Designing a Minibinder for the UPF0178 Protein NIES30_05630

The binder covers a helix of the bacterial UPF0178 protein NIES30_05630, along with the glycine- and proline-rich loop that follows it and a few neighboring residues. This surface offers a strip of methionine, phenylalanine and leucine side chains, bordered by glutamates and arginines.

Target sequence: MQIWVDADACPNVIKEILFRAAKRVEMKTTLVANQELQIPGSPYIDAVLVRSGLDVADSYIVQHLQSGDLVITADIPLAAEAIEKGAYALNPRGEFYDRGNIRERLSMRNFLTELRSGGVETGGPPPFSQRDTAAFANQLDRFLTKHKK

Starting binder sequence: HHHPGLKWTPRELRARIAHIMRLMRELVAEYRANGGRLSKSLAEKFRLAENAYRDFRRQLAAYQ

Predicted complex (target, then binder):
Amino acid sequence: MQIWVDADACPNVIKEILFRAAKRVEMKTTLVANQELQIPGSPYIDAVLVRSGLDVADSYIVQHLQSGDLVITADIPLAAEAIEKGAYALNPRGEFYDRGNIRERLSMRNFLTELRSGGVETGGPPPFSQRDTAAFANQLDRFLTKHKK
Amino acid sequence: HHHPGLKWTPRELRARIAHIMRLMRELVAEYRANGGRLSKSLAEKFRLAENAYRDFRRQLAAYQ
């Protein structure tokens, strides 16, 4: 099992939590981005630089993803592909995607996209907060405790 | 004293989310019938539905 990180939209505080967790549980963690990342030197942490482009990082993750892996992403289509491949998907705000909620989440995202494409300015998601950081850390820790031997 | 705050069960949260999804379908239908224009009233309903959805999802996630 390893962790894949869609790092282009991942807050720095969430990356730091992932770095500490990867070292603590000795779990391979690969950050995928279209920009060079600063990562700590560790046998458990690696970064993959992909070229810029729509869905290039997502495609890389899906191509290398295996059943039982964990994907960190805010991108609902990527999470859906991960779930379809038998992987787990956790967003940076500490919410797991699963088979029971993924279709409804896609529907909501599509509704919002349609309304926004008509020139509507909506509030969008709230600013990233300390509550989000705590929720993510808690959910990640529970997941790793359950799945790491 | 009473329990601090109201806390919904996962079943109740899923029912509320299902209701919000039906509301969003109705709002999108109204938006389309209005020629792709968003009145202030419709925009407010959309914003409230989006916020409620996000909040119910967050509460449900605490049970994971």

The binder has 64 residues and presents two helices to the target. Every structure and every effect on binding described here comes from computer prediction, not from measurement. Each candidate is made from the best design so far and compared with it.

The first candidate combines Met21Lys and Val28Leu in the binder's first helix. Met21 lies against the target's Glu104, Ser107, Met108 and Phe111, and Val28 against its Phe111 and Leu115. Predicted affinity falls sharply, and the complex cannot be modelled reliably. A charge on the nonpolar strip could be costly, as could extra bulk at position 28, but the two effects cannot be separated.

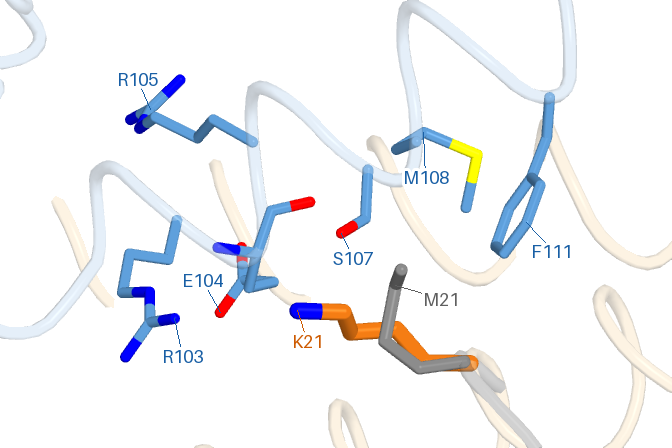
Met21Lys overlaid on the earlier pose near target Glu104, Met108 and Phe111, with the old side chain gray, the new one orange and target residues blue. Dashes in these pictures mark polar contacts in a single prediction; the text counts only contacts that most of the models share.

Met24Phe changes a first-helix residue that touches the target's Met108 and Phe111. The candidate underperforms badly in silico, with no dependable binding arrangement. A rigid ring may fit this spot less readily than flexible methionine does.

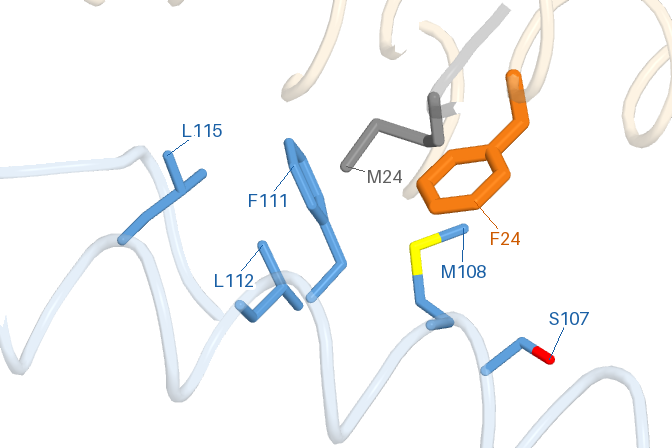
Met24Phe beside target Met108, Phe111 and Leu112.

Farther along that helix, Arg32Lys replaces the residue that forms a salt bridge with the target's Glu114. Predicted binding is weaker, and the binder's placement becomes uncertain. Since lysine keeps the positive charge, the reach or hydrogen-bonding geometry of arginine may matter too.

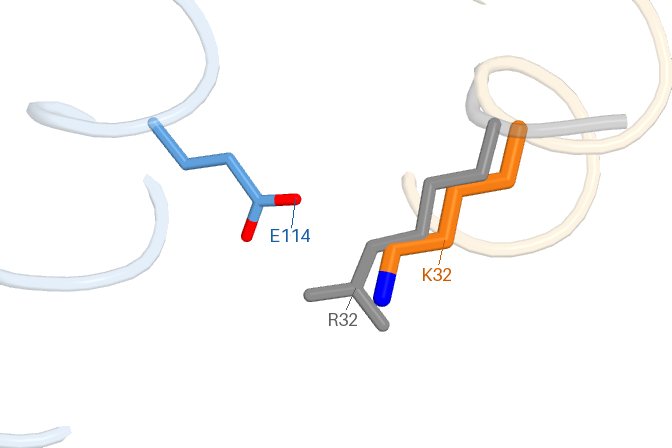
Arg32Lys with target Glu114.

In the second helix, Arg54Tyr alters a residue that hydrogen-bonds to the backbone of target Gly124 and rests on Pro125. The result is a large predicted gain. Tyrosine lies against the target's Gly124, Pro125 and Pro126, while the binder's Glu50 gains hydrogen bonds to the backbone of Gly123 and Gly124. Aromatic rings stack well on prolines and flat peptide groups, which probably explains the preference. This candidate becomes the best design so far.

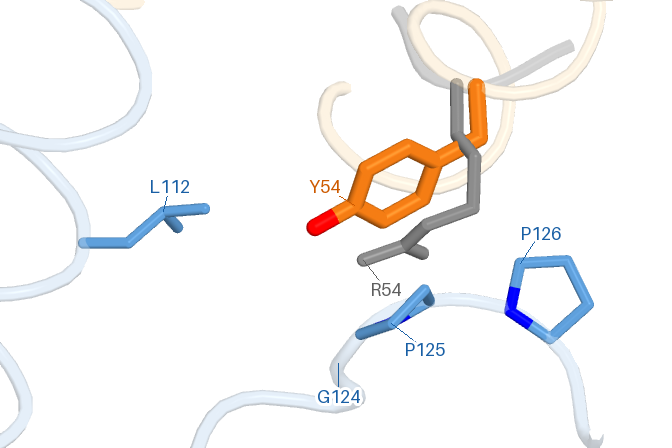
Arg54Tyr beside target Gly124, Pro125 and Pro126.

The next candidate pairs Leu6Met with Phe46Thr. Leu6, in a loop, has no lasting contact with the target, while Phe46, in the second helix, touches its Leu115. Predicted affinity rises, and both mutations are carried forward. Met6 still makes no consistent contact, whereas Thr46 meets the target's Leu115 and Val120. The binder's Met24, Val28 and Tyr31 also pick up contacts with target Leu112, Leu115 and Gly118, respectively. A smaller residue at 46 may let the first helix settle closer, though neither mutation is tested alone.

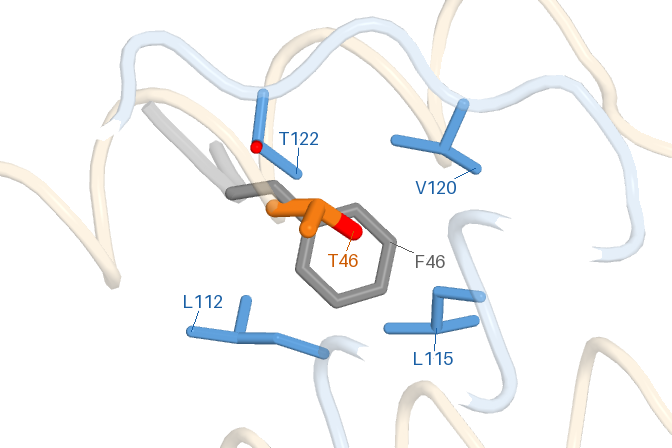
Phe46Thr near target Leu115 and Val120.

Glu50Ile removes a well-connected second-helix residue. The glutamate touches the target's Leu112, Thr122 and Gly124, forms a salt bridge with Arg116, and hydrogen-bonds to Thr122 and the backbone of Gly123 and Gly124. The candidate outperforms the best design so far in silico and takes its place. Isoleucine keeps only the packing against target Leu112 and Thr122. The binder's Tyr31 and Asn51 gain hydrogen bonds to the target backbone at Glu114 and Gly124, respectively, and Tyr31 reaches Val120, although Met24 and Thr46 lose some packing. Plausibly, the glutamate's polar bonds do not repay the cost of stripping water from its charge.

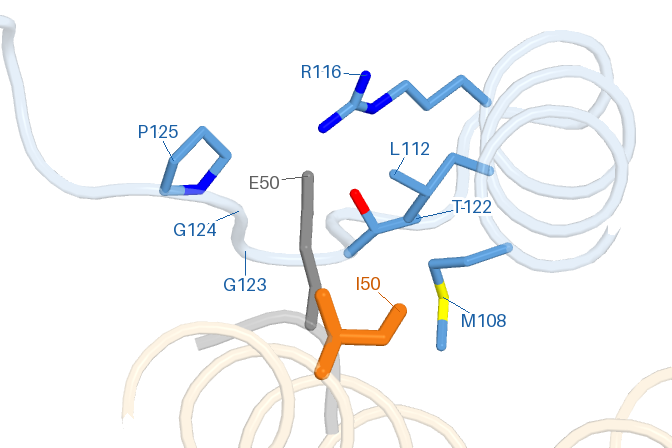
Glu50Ile among target Leu112, Arg116, Thr122 and Gly124.

Met24Tyr changes a methionine that now touches only the target's Phe111. Predicted binding is much weaker, and no trustworthy complex emerges. Together with the phenylalanine result, this suggests that an aromatic ring suits the position poorly, with or without a hydroxyl.

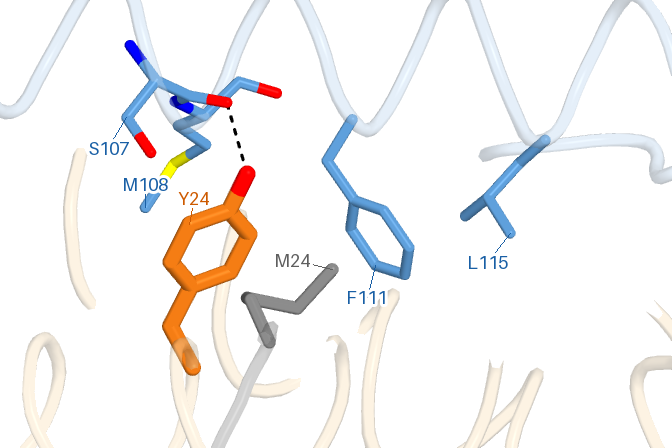
Met24Tyr near target Met108, Phe111 and Leu115.

Tyr54Lys and Arg58Lys are made together. Tyr54 rests on the target's Leu112, Gly124 and Pro125, and Arg58 lies against the like-charged target Arg131. Predicted affinity drops steeply. The binder shifts, with Lys54 hydrogen-bonding to the target backbone at Thr122 and Gly123 and Lys58 finding no regular partner. Binder Leu38, Arg47 and Asn51 lose contacts with the target loop. Removing the ring is a likely cause, but position 58 may contribute.

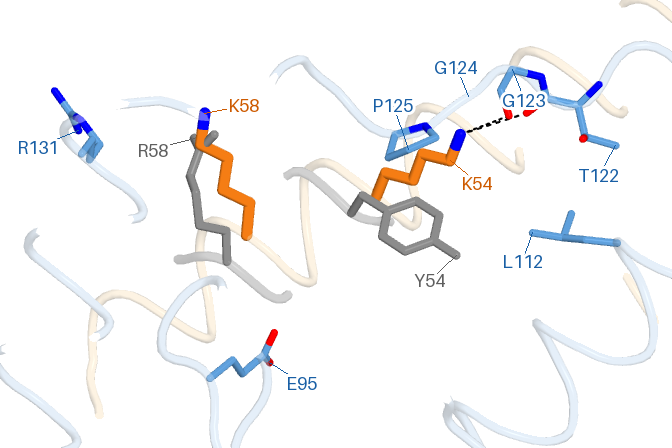
Tyr54Lys and Arg58Lys with target Thr122, Gly123, Pro125 and Arg131.

Val28Ser puts a small polar residue where valine meets the target's Phe111 and Leu115. A large predicted loss follows, and the binding mode is left unresolved. Serine probably covers these nonpolar side chains poorly, and it brings a hydroxyl that is costly to bury.

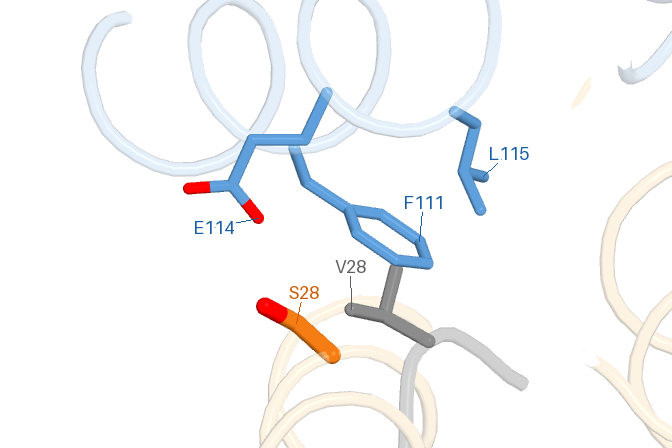
Val28Ser beside target Phe111 and Leu115.

Arg32Leu exchanges the salt-bridge partner of target Glu114 for a nonpolar residue. This candidate underperforms by a wide margin in silico. The binder is placed differently, with Leu32 only grazing the target loop from Thr122 to Pro126, and binder Arg25, Leu38 and Ala61 lose contacts. The salt bridge may help hold the first helix in position.

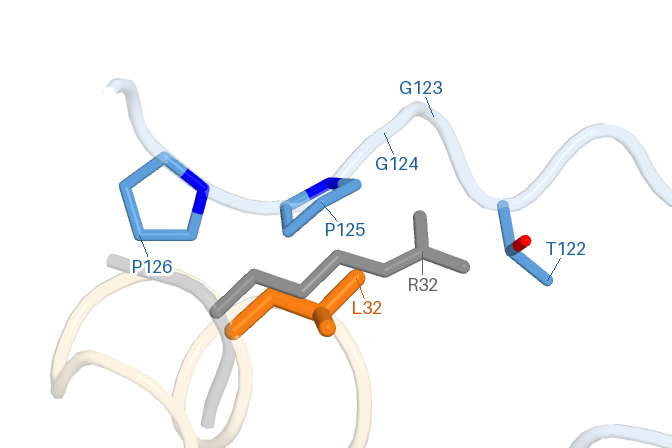
Arg32Leu near target Thr122 to Pro126, with the old binder overlaid on the new pose.

Another candidate combines Arg32Trp with Gly36Ala. Arg32 pairs with the target's Glu114, and Gly36, in the loop between the binder's helices, brushes target Gly118. Predicted binding is far weaker. In a different binding orientation, Trp32 lies on the target's Leu112 and Gly123 to Pro125 and hydrogen-bonds to the Thr122 backbone, while Ala36 just reaches Glu95 and Arg105. Loss of the salt bridge could again be responsible, although replacing a loop glycine may also strain the binder.

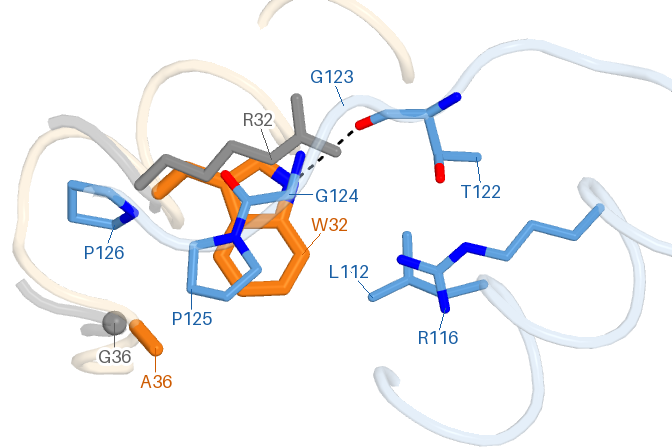
Arg32Trp and Gly36Ala, with target Leu112 and Thr122 to Pro126 drawn and the old binder overlaid on the new pose.

Ala43Gly removes a second-helix methyl group from a residue in faint contact with the target's Val120 and Glu121. Predicted affinity is essentially unchanged, and the alanine is kept. Glycine still skims Glu121, and the methyl appears to add little to the interface.

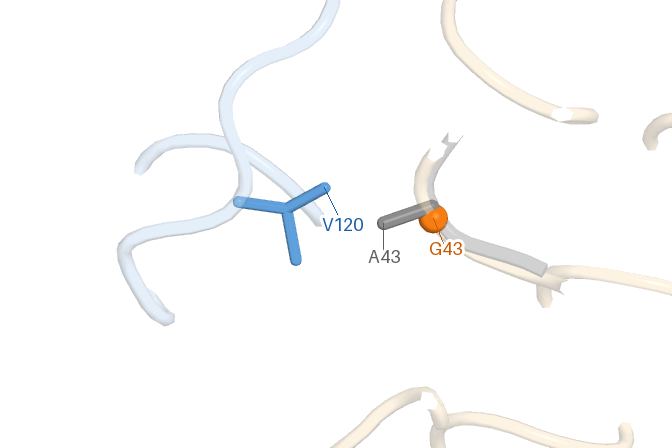
Ala43Gly beside target Val120.

Met24Trp and Tyr31Leu both alter the first helix. Met24 touches the target's Phe111. Tyr31 lies against its Glu114, Leu115, Gly118 and Val120 and hydrogen-bonds to the backbone of Glu114 and Gly118. The pair brings a large predicted loss. Trp24 reaches target Met108, Phe111 and Leu112, but Leu31 retains only Leu115 and Gly118, with no hydrogen bonds. The binder's Met21 and Arg47 lose contacts, while Val28 and Tyr54 gain some. Either the lost hydrogen bonds or another ring at position 24 could account for the outcome.

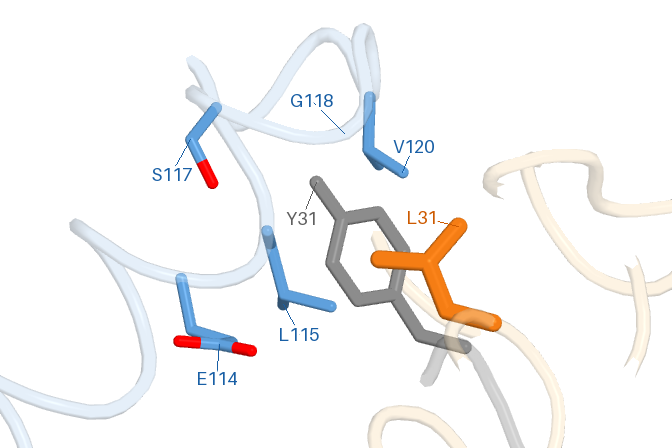
Tyr31Leu among target Glu114, Leu115, Gly118 and Val120.

Tyr54Arg restores the starting residue where tyrosine covers the target's Leu112, Gly124 and Pro125. Predicted affinity falls. Arginine hydrogen-bonds to the target's Gly124 backbone but sits near its positively charged Arg116, and binder Asn51 loses its own bond to Gly124. Repulsion and lost ring packing are the likely costs, which supports the earlier case for tyrosine.

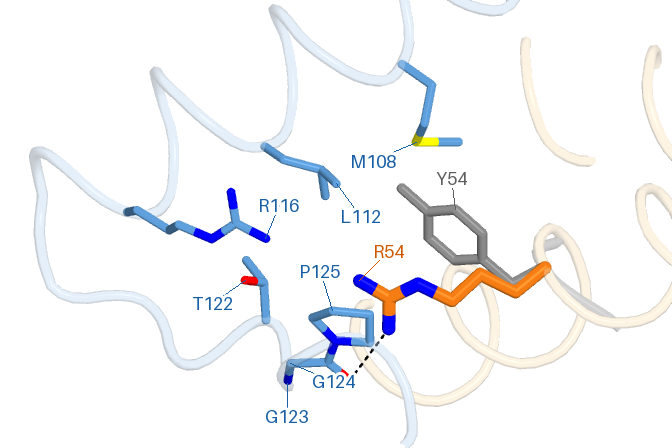
Tyr54Arg near target Leu112, Arg116, Gly124 and Pro125.

Arg32Asp reverses the charge of the residue paired with target Glu114. Predicted binding weakens greatly, and the binder has no well-defined position. A short acidic side chain cannot replace the salt bridge and would be expected to repel the glutamate.

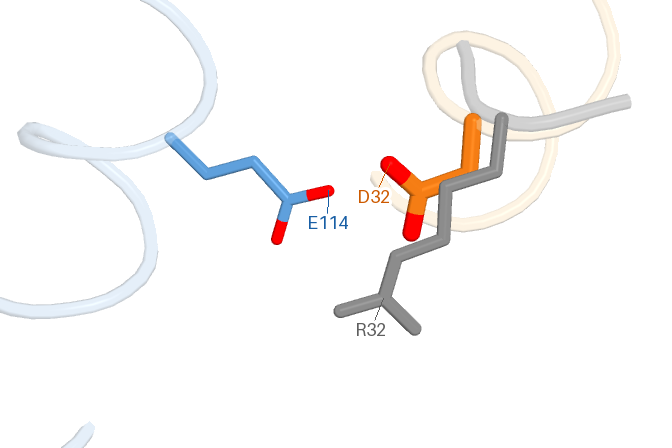
Arg32Asp overlaid on the earlier pose beside target Glu114.

Tyr53Lys replaces a second-helix residue that packs against the target's Glu104 and Met108 and hydrogen-bonds to Glu104. The candidate underperforms severely in silico, yielding no reliable complex. Lysine could in principle pair with the glutamate, so the result suggests that the ring's packing is also needed.

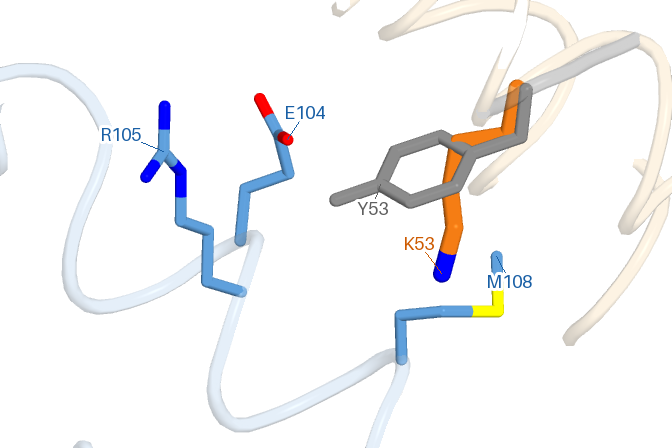
Tyr53Lys overlaid on the earlier pose near target Glu104, Arg105 and Met108.

One helical turn away, Arg57Lys changes a residue that forms a salt bridge with the target's Glu95 and lies against the like-charged Arg105. The outcome is a predicted loss. Lysine bridges to both target Glu95 and Glu104 and remains close to Arg105, so its own contacts do not explain the decline. The cause may lie elsewhere, since binder Asn51 loses its bond to target Gly124 and Tyr54 loses contact with Leu112.

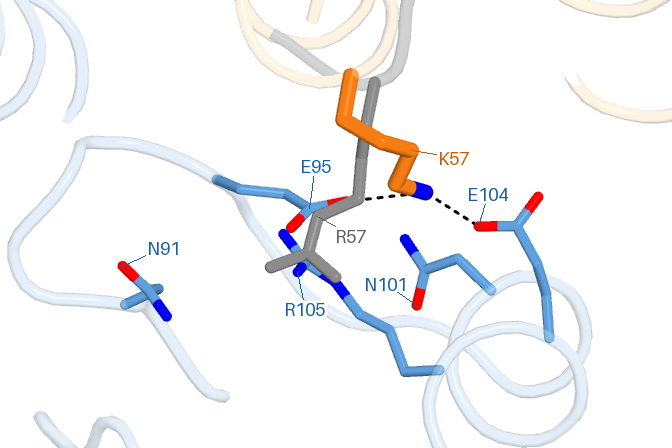
Arg57Lys among target Glu95, Glu104 and Arg105.

Arg32Met places a long, flexible, uncharged side chain where arginine pairs with the target's Glu114. Predicted affinity falls a long way, and the modelled placement is unreliable. Length without charge seems no more sufficient than the charge of lysine alone.

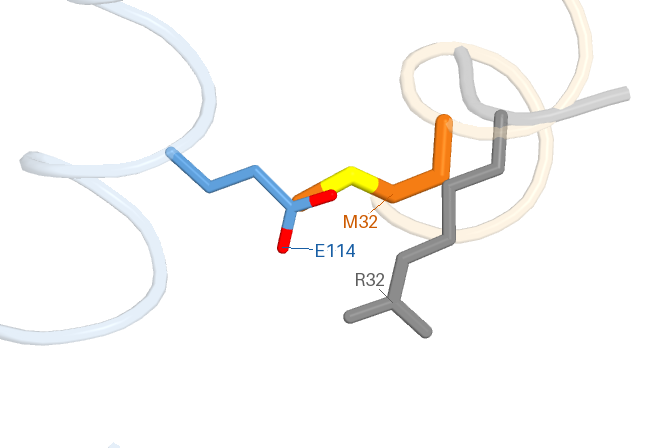
Arg32Met overlaid on the earlier pose beside target Glu114.

The best design overall carries Leu6Met, Phe46Thr, Glu50Ile and Arg54Tyr. It far outperforms the starting binder in silico, and its interface is predicted with confidence.

Final binder sequence: HHHPGMKWTPRELRARIAHIMRLMRELVAEYRANGGRLSKSLAEKTRLAINAYYDFRRQLAAYQ

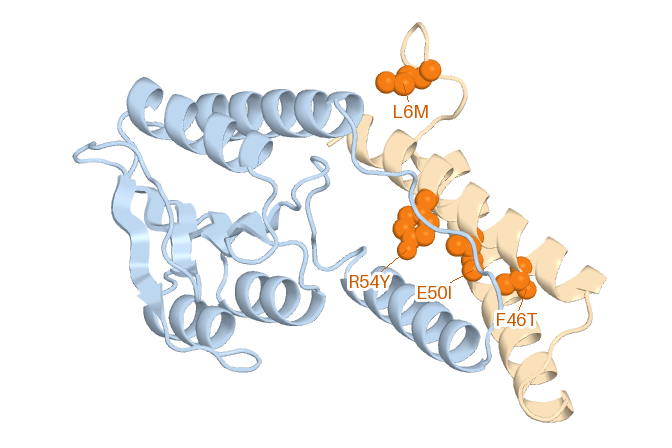
The whole final complex, with the target pale blue, the binder pale orange and the side chains that differ from the start as orange spheres.

Against this target, the predictions favor nonpolar side chains of moderate size over the strip formed by its Met108, Phe111 and Leu115, as supplied by the binder's Met21, Met24 and Val28. On either side, they favor a tyrosine that both packs and hydrogen-bonds: binder Tyr53 at target Glu104, and probably Tyr31 at the backbone of Glu114 and Gly118. Arginine is preferred at binder position 32, opposite target Glu114, over every replacement tried, and at position 57, opposite Glu95, over lysine.

Where the target's Leu112 meets its glycine- and proline-rich loop, the predictions favor uncharged packing from the binder: isoleucine at 50, tyrosine at 54 and perhaps the small threonine at 46. Position 43 tolerates either alanine or glycine. The choices they disfavor are aromatic rings at 24, a small polar residue at 28, lysine at 53, and charged residues at 50 or 54, even when those residues make hydrogen bonds to the target.